# Shaping a minibinder against a Methanobacterium DUF2769 protein

Our target was a DUF2769 domain-containing protein from Methanobacterium: MTIVDYDKKNLERCLCVKCPVQMESVCANERKLGVLDLLKNLKENDLMPEPTHIAGLYCSIGKSTCADIDTDQECQCAKCPVFKEYSLKTGYYCKLGKEEDILKNDVL

We began with this helical minibinder of 85 residues: SSFYEQVEKVAERNNSSELELFLETYREIVDLLKEIGGEENEEFKSLWRELNEMFFEVLDGEVSLEELLDYAERLKEKLIEYKSS

A model of the two together, with the target as the first chain:
Amino acid sequence: MTIVDYDKKNLERCLCVKCPVQMESVCANERKLGVLDLLKNLKENDLMPEPTHIAGLYCSIGKSTCADIDTDQECQCAKCPVFKEYSLKTGYYCKLGKEEDILKNDVL
Amino acid sequence: SSFYEQVEKVAERNNSSELELFLETYREIVDLLKEIGGEENEEFKSLWRELNEMFFEVLDGEVSLEELLDYAERLKEKLIEYKSS
């Protein structure tokens, strides 16, 4: 079970910003603009933003706190470099939470 | 390249004032949508979706920043009219 690192490298590679699941969400798209401001000011030793301030890396931080995402739309995780690098297999982490949490529930 | 790198490239290719105006207009649209409950209105959801898709098309070089800004201003005007009705 691979835990996805919550870091700048993965945030920059994350495809959730372009994902149809987020596209109609006012909540998610507002967070995209907030992340632009944060990344302009991030430096080598800066802390990552709080998970509730970003629209991405749900595979690392768990379910989205945005209530207005459309999970009937096509998830982009299978094309995502982070998904491939960490050998993830499920997708829709914005709805379902982290891979490890999904797998624990399935085993039980 | 990442979404954030693409935005910076758009700023380099265009007048940075146009990008700043778009981002300001975009934030105003967000505030208006939250104010009027736009996520429950199918027409506004569709227009909002198109705005966001168009933004990514600008990042890909398929749509001009001028076209995107024009669309954003028209959407903003429509939301203001709705709020006033």

The site was mostly helical, with nonpolar target residues such as V17, M23, V26, L33 and L36 lying among charged ones such as K18, E24 and E30. The binder met it with its first three helices.

All the structures and outcomes here were computed, and none was measured in an experiment. In each trial, a script mutated the best design so far, which we'll call the working design, and the result was compared with it.

## Trial 1: V30I

Let's start on binder helix 2, where V30 rested against the target's E30. With V30I, predicted affinity increased, and this became the working design. The isoleucine kept that contact and also reached the target's V26, so its extra carbon probably filled a little spare room at the interface.

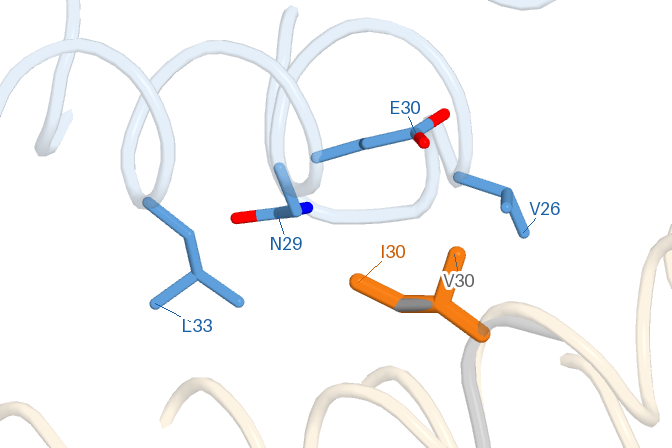
V30I beside target V26, N29, E30 and L33, with the old side chain in gray, the new one in orange and target residues in blue. Here and below, any dashes link polar atoms that lie close in one sampled model; the description keeps to bonds found in a majority of the models.

## Trial 2: N52D

On binder helix 3, N52 lay against the target's M23 and hydrogen-bonded to its backbone. N52D ranked worse and was dropped.

The aspartate formed a salt bridge with target K32 but lost both interactions with M23. Helix 1 contacts shifted too, with binder F3 and V7 leaving target L36. An asparagine side chain can donate a hydrogen bond and a charged aspartate cannot, which may have cost more than the salt bridge returned.

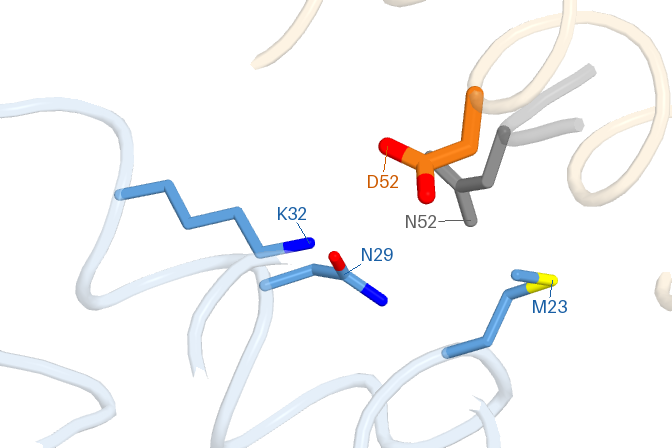
N52D with target M23, N29 and K32.

## Trial 3: K34V

The binder's K34, on helix 2, did two jobs, leaning on target V26 and forming a salt bridge with target E30. K34V was computed to be unfavorable, so the lysine stayed. Valine only grazed V26, and the salt bridge was gone. Apparently a short nonpolar side chain could not replace lysine's combination of reach and charge.

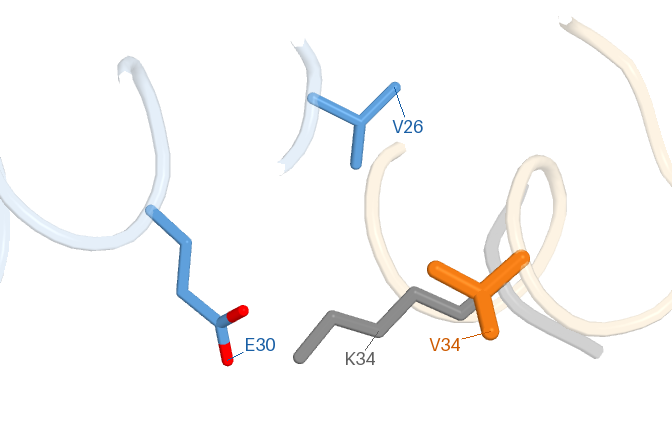
K34V with target V26 and E30.

## Trial 4: Q6E + K34R + R49F + E53F

Here four binder residues changed at once. Q6 had hydrogen-bonded to target K18, and K34 had engaged target V26 and E30. R49 and E53 had both touched target M23, with R49 also forming a salt bridge to target E24.

The combination ranked far worse and was discarded. The binder could no longer be placed reliably on the target, leaving no new contacts to interpret. Disturbing several polar interactions together was a plausible cause, but we can't blame any one mutation.

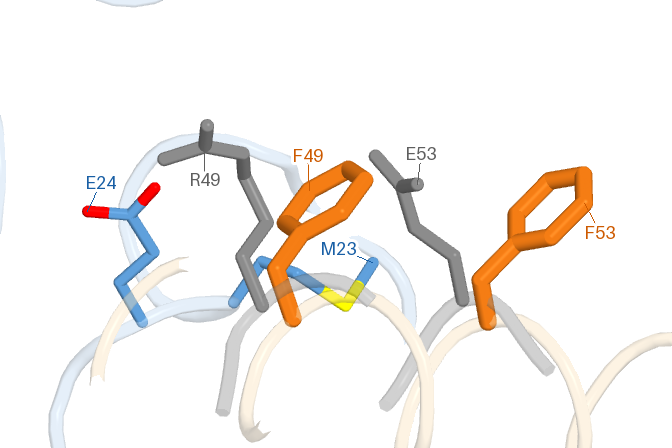
R49F and E53F with target M23 and E24.

## Trial 5: D60E

D60, on binder helix 3, had no consistent partner on the target. D60E left predicted affinity about the same and was not kept. The longer glutamate found no partner either, and the loss of binder E53's contact with target M23 had no evident cost.

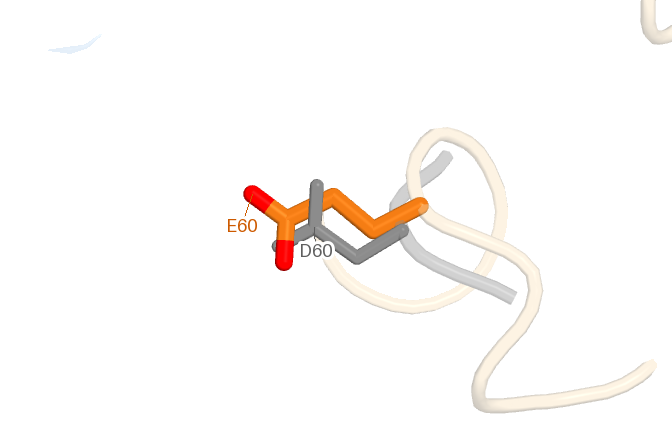
D60E, with no target residue near enough to draw.

## Trial 6: R27S

In the working design, R27 on binder helix 2 lay against target E30 and formed a salt bridge with it. R27S was predicted to be tolerated, with no clear gain, and arginine stayed. Serine merely brushed target L33. This salt bridge seemed dispensable, perhaps because binder K34 also paired with E30.

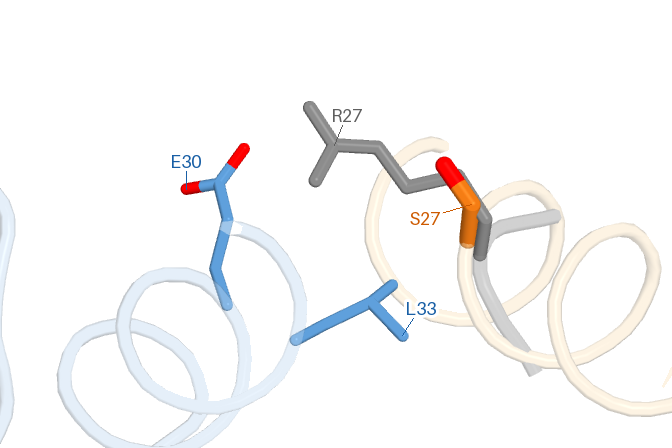
R27S with target E30 and L33.

## Trial 7: W48F

Now consider W48 on binder helix 3. It sat against target E24, V26 and N29, and hydrogen-bonded to the backbone of E24. The W48F variant was a better predicted binder and became the working design.

Phenylalanine kept the same neighbors while giving up the hydrogen bond. The smaller, wholly nonpolar ring may have fitted this spot more comfortably, though the contacts alone didn't explain the gain.

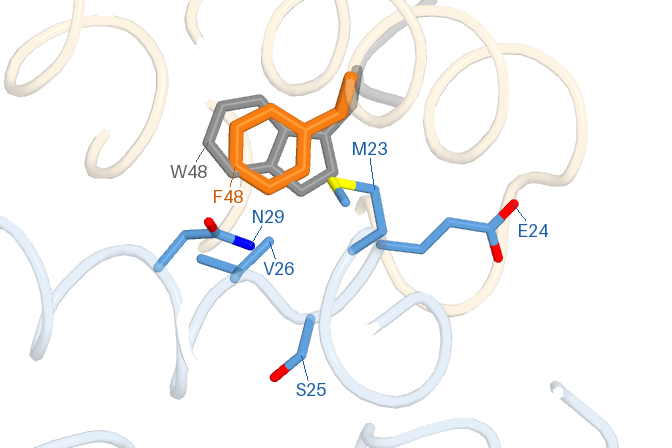
W48F with target M23, E24, S25, V26 and N29.

## Trial 8: E8W

On binder helix 1, E8 formed a salt bridge with target K43. E8W ranked about the same and was set aside. The tryptophan lay against target L39 and K40, while binder F56 lost touch with target V17. The new packing probably just balanced what was given up.

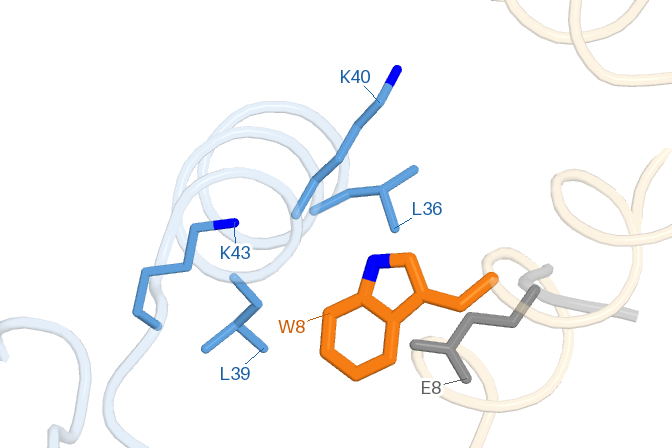
E8W with target L36, L39, K40 and K43.

## Trial 9: K78A

K78 sat on binder helix 4, with no lasting target contact. K78A was computed to be neutral, and the working design stood. Alanine likewise stayed off the interface, which likely explained the result, although binder F56 again lost its contact with target V17.

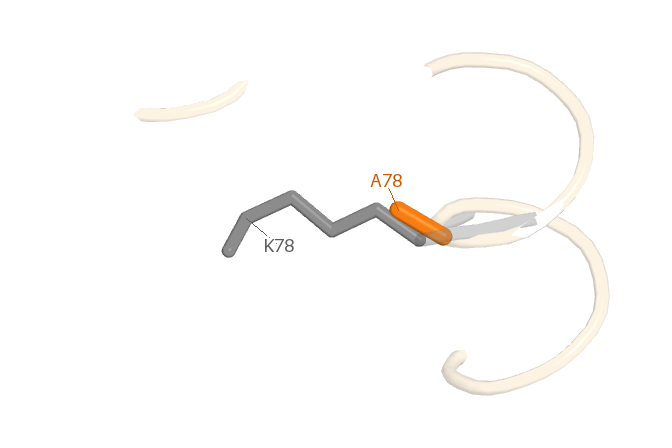
K78A, with no target residue within drawing range.

## Trial 10: Y26D

What about exchanging a ring for a small acid? Y26, on binder helix 2, rested on target L33. With Y26D, predicted affinity hardly moved, and tyrosine was retained.

The aspartate still touched L33. Binder I30 shifted from target V26 to L33, binder F3 and Y4 gained contacts, and binder E8 lost its salt bridge. These changes may have offset one another, and the ring did not appear essential.

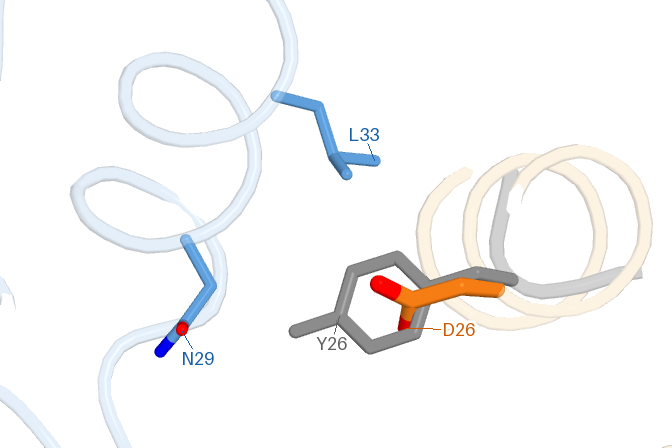
Y26D with target N29 and L33.

## Trial 11: E12R

The binder's own E12, on helix 1, had no regular contact with the target. Reversing its charge with E12R made little difference to the ranking, and the mutation was not adopted. Arginine found no partner either, presumably leaving the charge exposed to solvent.

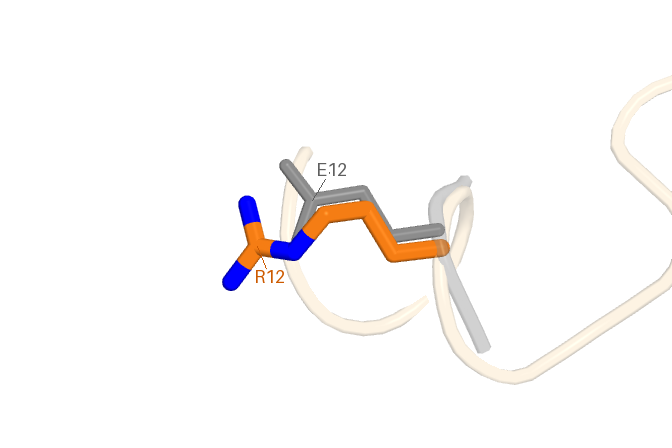
Binder mutation E12R, with no target residue close enough to show.

## Trial 12: F48Y

We return to binder position 48, where phenylalanine lay against target E24, V26 and N29. F48Y added just a hydroxyl. Predicted affinity decreased, so phenylalanine stayed.

Tyrosine kept those neighbors and even hydrogen-bonded to N29, while binder F56 lost target V17. Notice that tryptophan and tyrosine each made a hydrogen bond here, yet each ranked below phenylalanine. Perhaps the bond did not repay the cost of fitting a larger side chain and taking its polar group out of water.

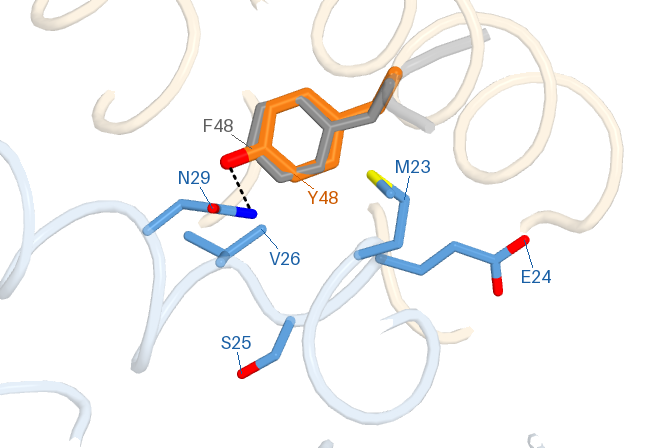
F48Y with target M23, E24, S25, V26 and N29.

## Trial 13: E42S + S46R + L51I + L69M

Three of these mutations fell on binder helix 3, and L69M on helix 4. Among the old residues, only S46 had even a glancing contact, with target E24. The set was predicted to be tolerated but offered no advantage, and was left behind. None of the new residues engaged the target consistently, not even the arginine, which probably explained the flat result.

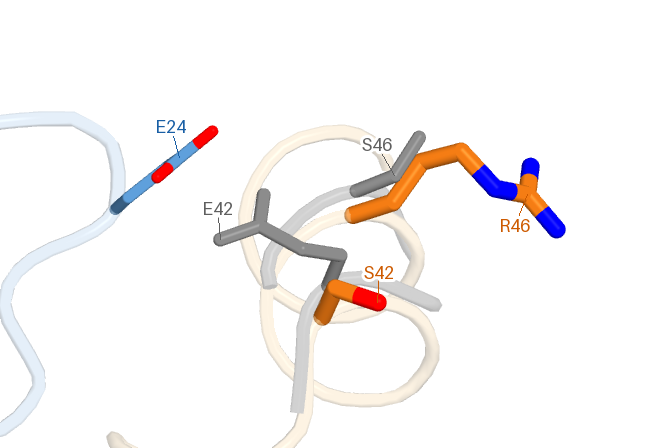
S46R and E42S with target E24.

## Trial 14: E18A + F56L + E81D + S85Q

F56, on binder helix 3, touched target V17, K18 and M23. The binder's E18 on helix 2, E81 on helix 4 and terminal S85 had no stable target contacts. Together, the mutations were computed to be favorable, and all four entered the working design.

Leucine kept K18 and M23 but let go of V17, and the other new residues stayed off the interface. Binder F3 gained target K18 and K32, and binder Y4 gained target E12. Meanwhile binder S2 lost that same E12, and binder E8 and R27 lost their salt bridges. The smaller leucine may have let helix 1 settle differently, but F56L was never tested alone, so the credit belonged to the group.

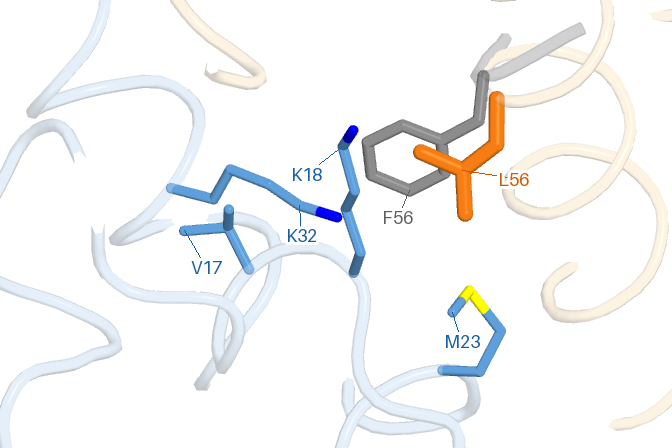
F56L with target V17, K18, M23 and K32.

## Trial 15: F3L + Q6R + E39D + E53D

By now binder F3 nestled among target V17, K18, K32 and L36, and binder Q6 hydrogen-bonded to K18. The binder's loop residue E39 skimmed target D68, and its E53 rested on target M23. This variant was a poorer predicted binder and was rejected.

Leucine held only V17 and L36, and arginine put a positive charge beside target K18. Both aspartates fell short, with D39 losing its contact and D53 scarcely reaching M23. Binder Y26 and I30 also lost their interactions with target N29. Reduced packing and charge repulsion could each have contributed, but this trial couldn't separate them.

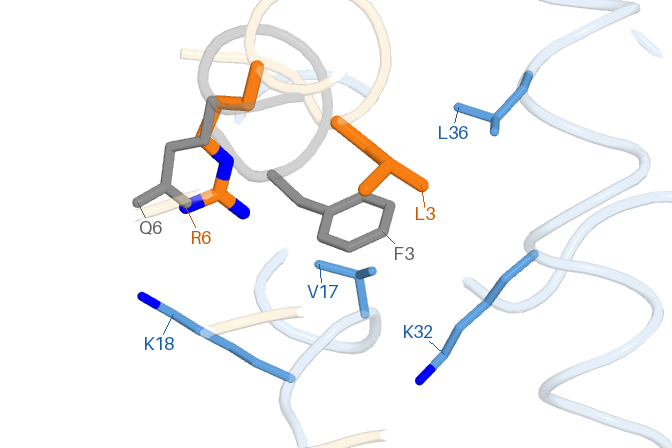
F3L and Q6R with target V17, K18, K32 and L36.

## Trial 16: K45R

K45, on binder helix 3, lay alongside target E24. K45R ranked level with the working design and was not carried forward. Arginine kept the contact and added a salt bridge to E24. Water competes well for surface charges, which may be why the pairing brought no clear benefit.

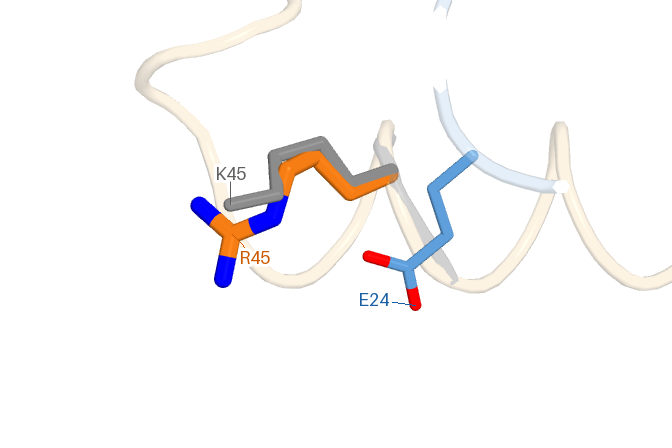
K45R with target E24.

## Trial 17: Y82V

Y82, on binder helix 4, had no persistent contact with the target. Predicted affinity was essentially unchanged by Y82V, so tyrosine remained. Valine also stayed clear of the target. Elsewhere, binder Y26, R27 and E39 gained contacts and binder K34 lost its packing against target E30, shifts with no obvious link to this position.

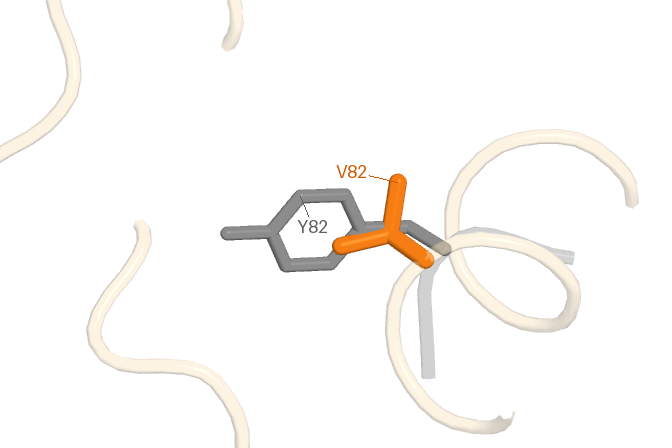
Y82V, with no target residue near enough to appear.

## What this target wants from a binder

The best design came from trial 14 and carried E18A + V30I + W48F + F56L + E81D + S85Q. It ranked far better than the start, and its interface was predicted with confidence.

Here is its sequence: SSFYEQVEKVAERNNSSALELFLETYREIIDLLKEIGGEENEEFKSLFRELNEMFLEVLDGEVSLEELLDYAERLKEKLIDYKSQ

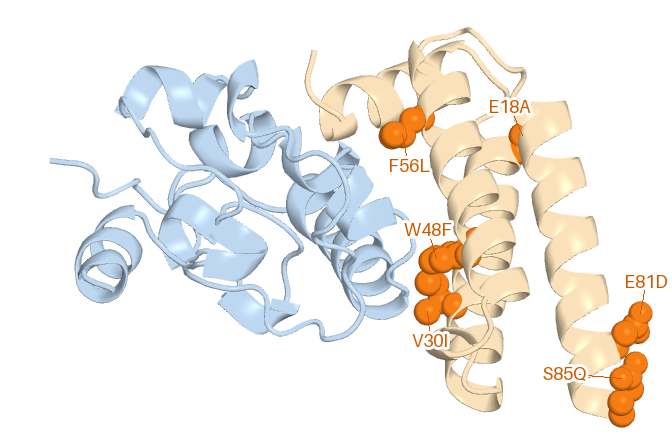
The whole final complex, with the target in pale blue, the binder in pale orange and side chains that differ from the start as orange spheres.

So what should we take away? Around the target's V26 and N29, the predictions favored well-fitted nonpolar side chains: isoleucine over valine at binder position 30, and phenylalanine over tryptophan or tyrosine at 48. They also favored keeping two polar binder residues, N52 for its hydrogen bond to the backbone of target M23, and the long, positive K34 spanning target V26 and E30. Single mutations supported each of these preferences.

Around target V17, K18 and L36, the evidence came from grouped mutations and was less certain. The favored binder had an aromatic F3, a neutral, hydrogen-bonding Q6 and a leucine at 56. Binder Y4, V7 and L33 supplied further nonpolar contacts but were never varied, while binder R49 and E53 lay against target M23 and changed only in combinations that ranked worse.

The predictions argued against an acid at binder position 52, a short nonpolar residue at 34 and a ring hydroxyl at 48, and more tentatively against either charge at 6 or phenylalanines at 49 and 53. They were largely indifferent to salt bridges from binder positions 8, 27 and 45, and to trials confined to residues off the interface. Overall, they favored a close nonpolar fit with N52 and K34 preserved, and an added hydrogen bond or salt bridge was no guarantee of higher predicted affinity.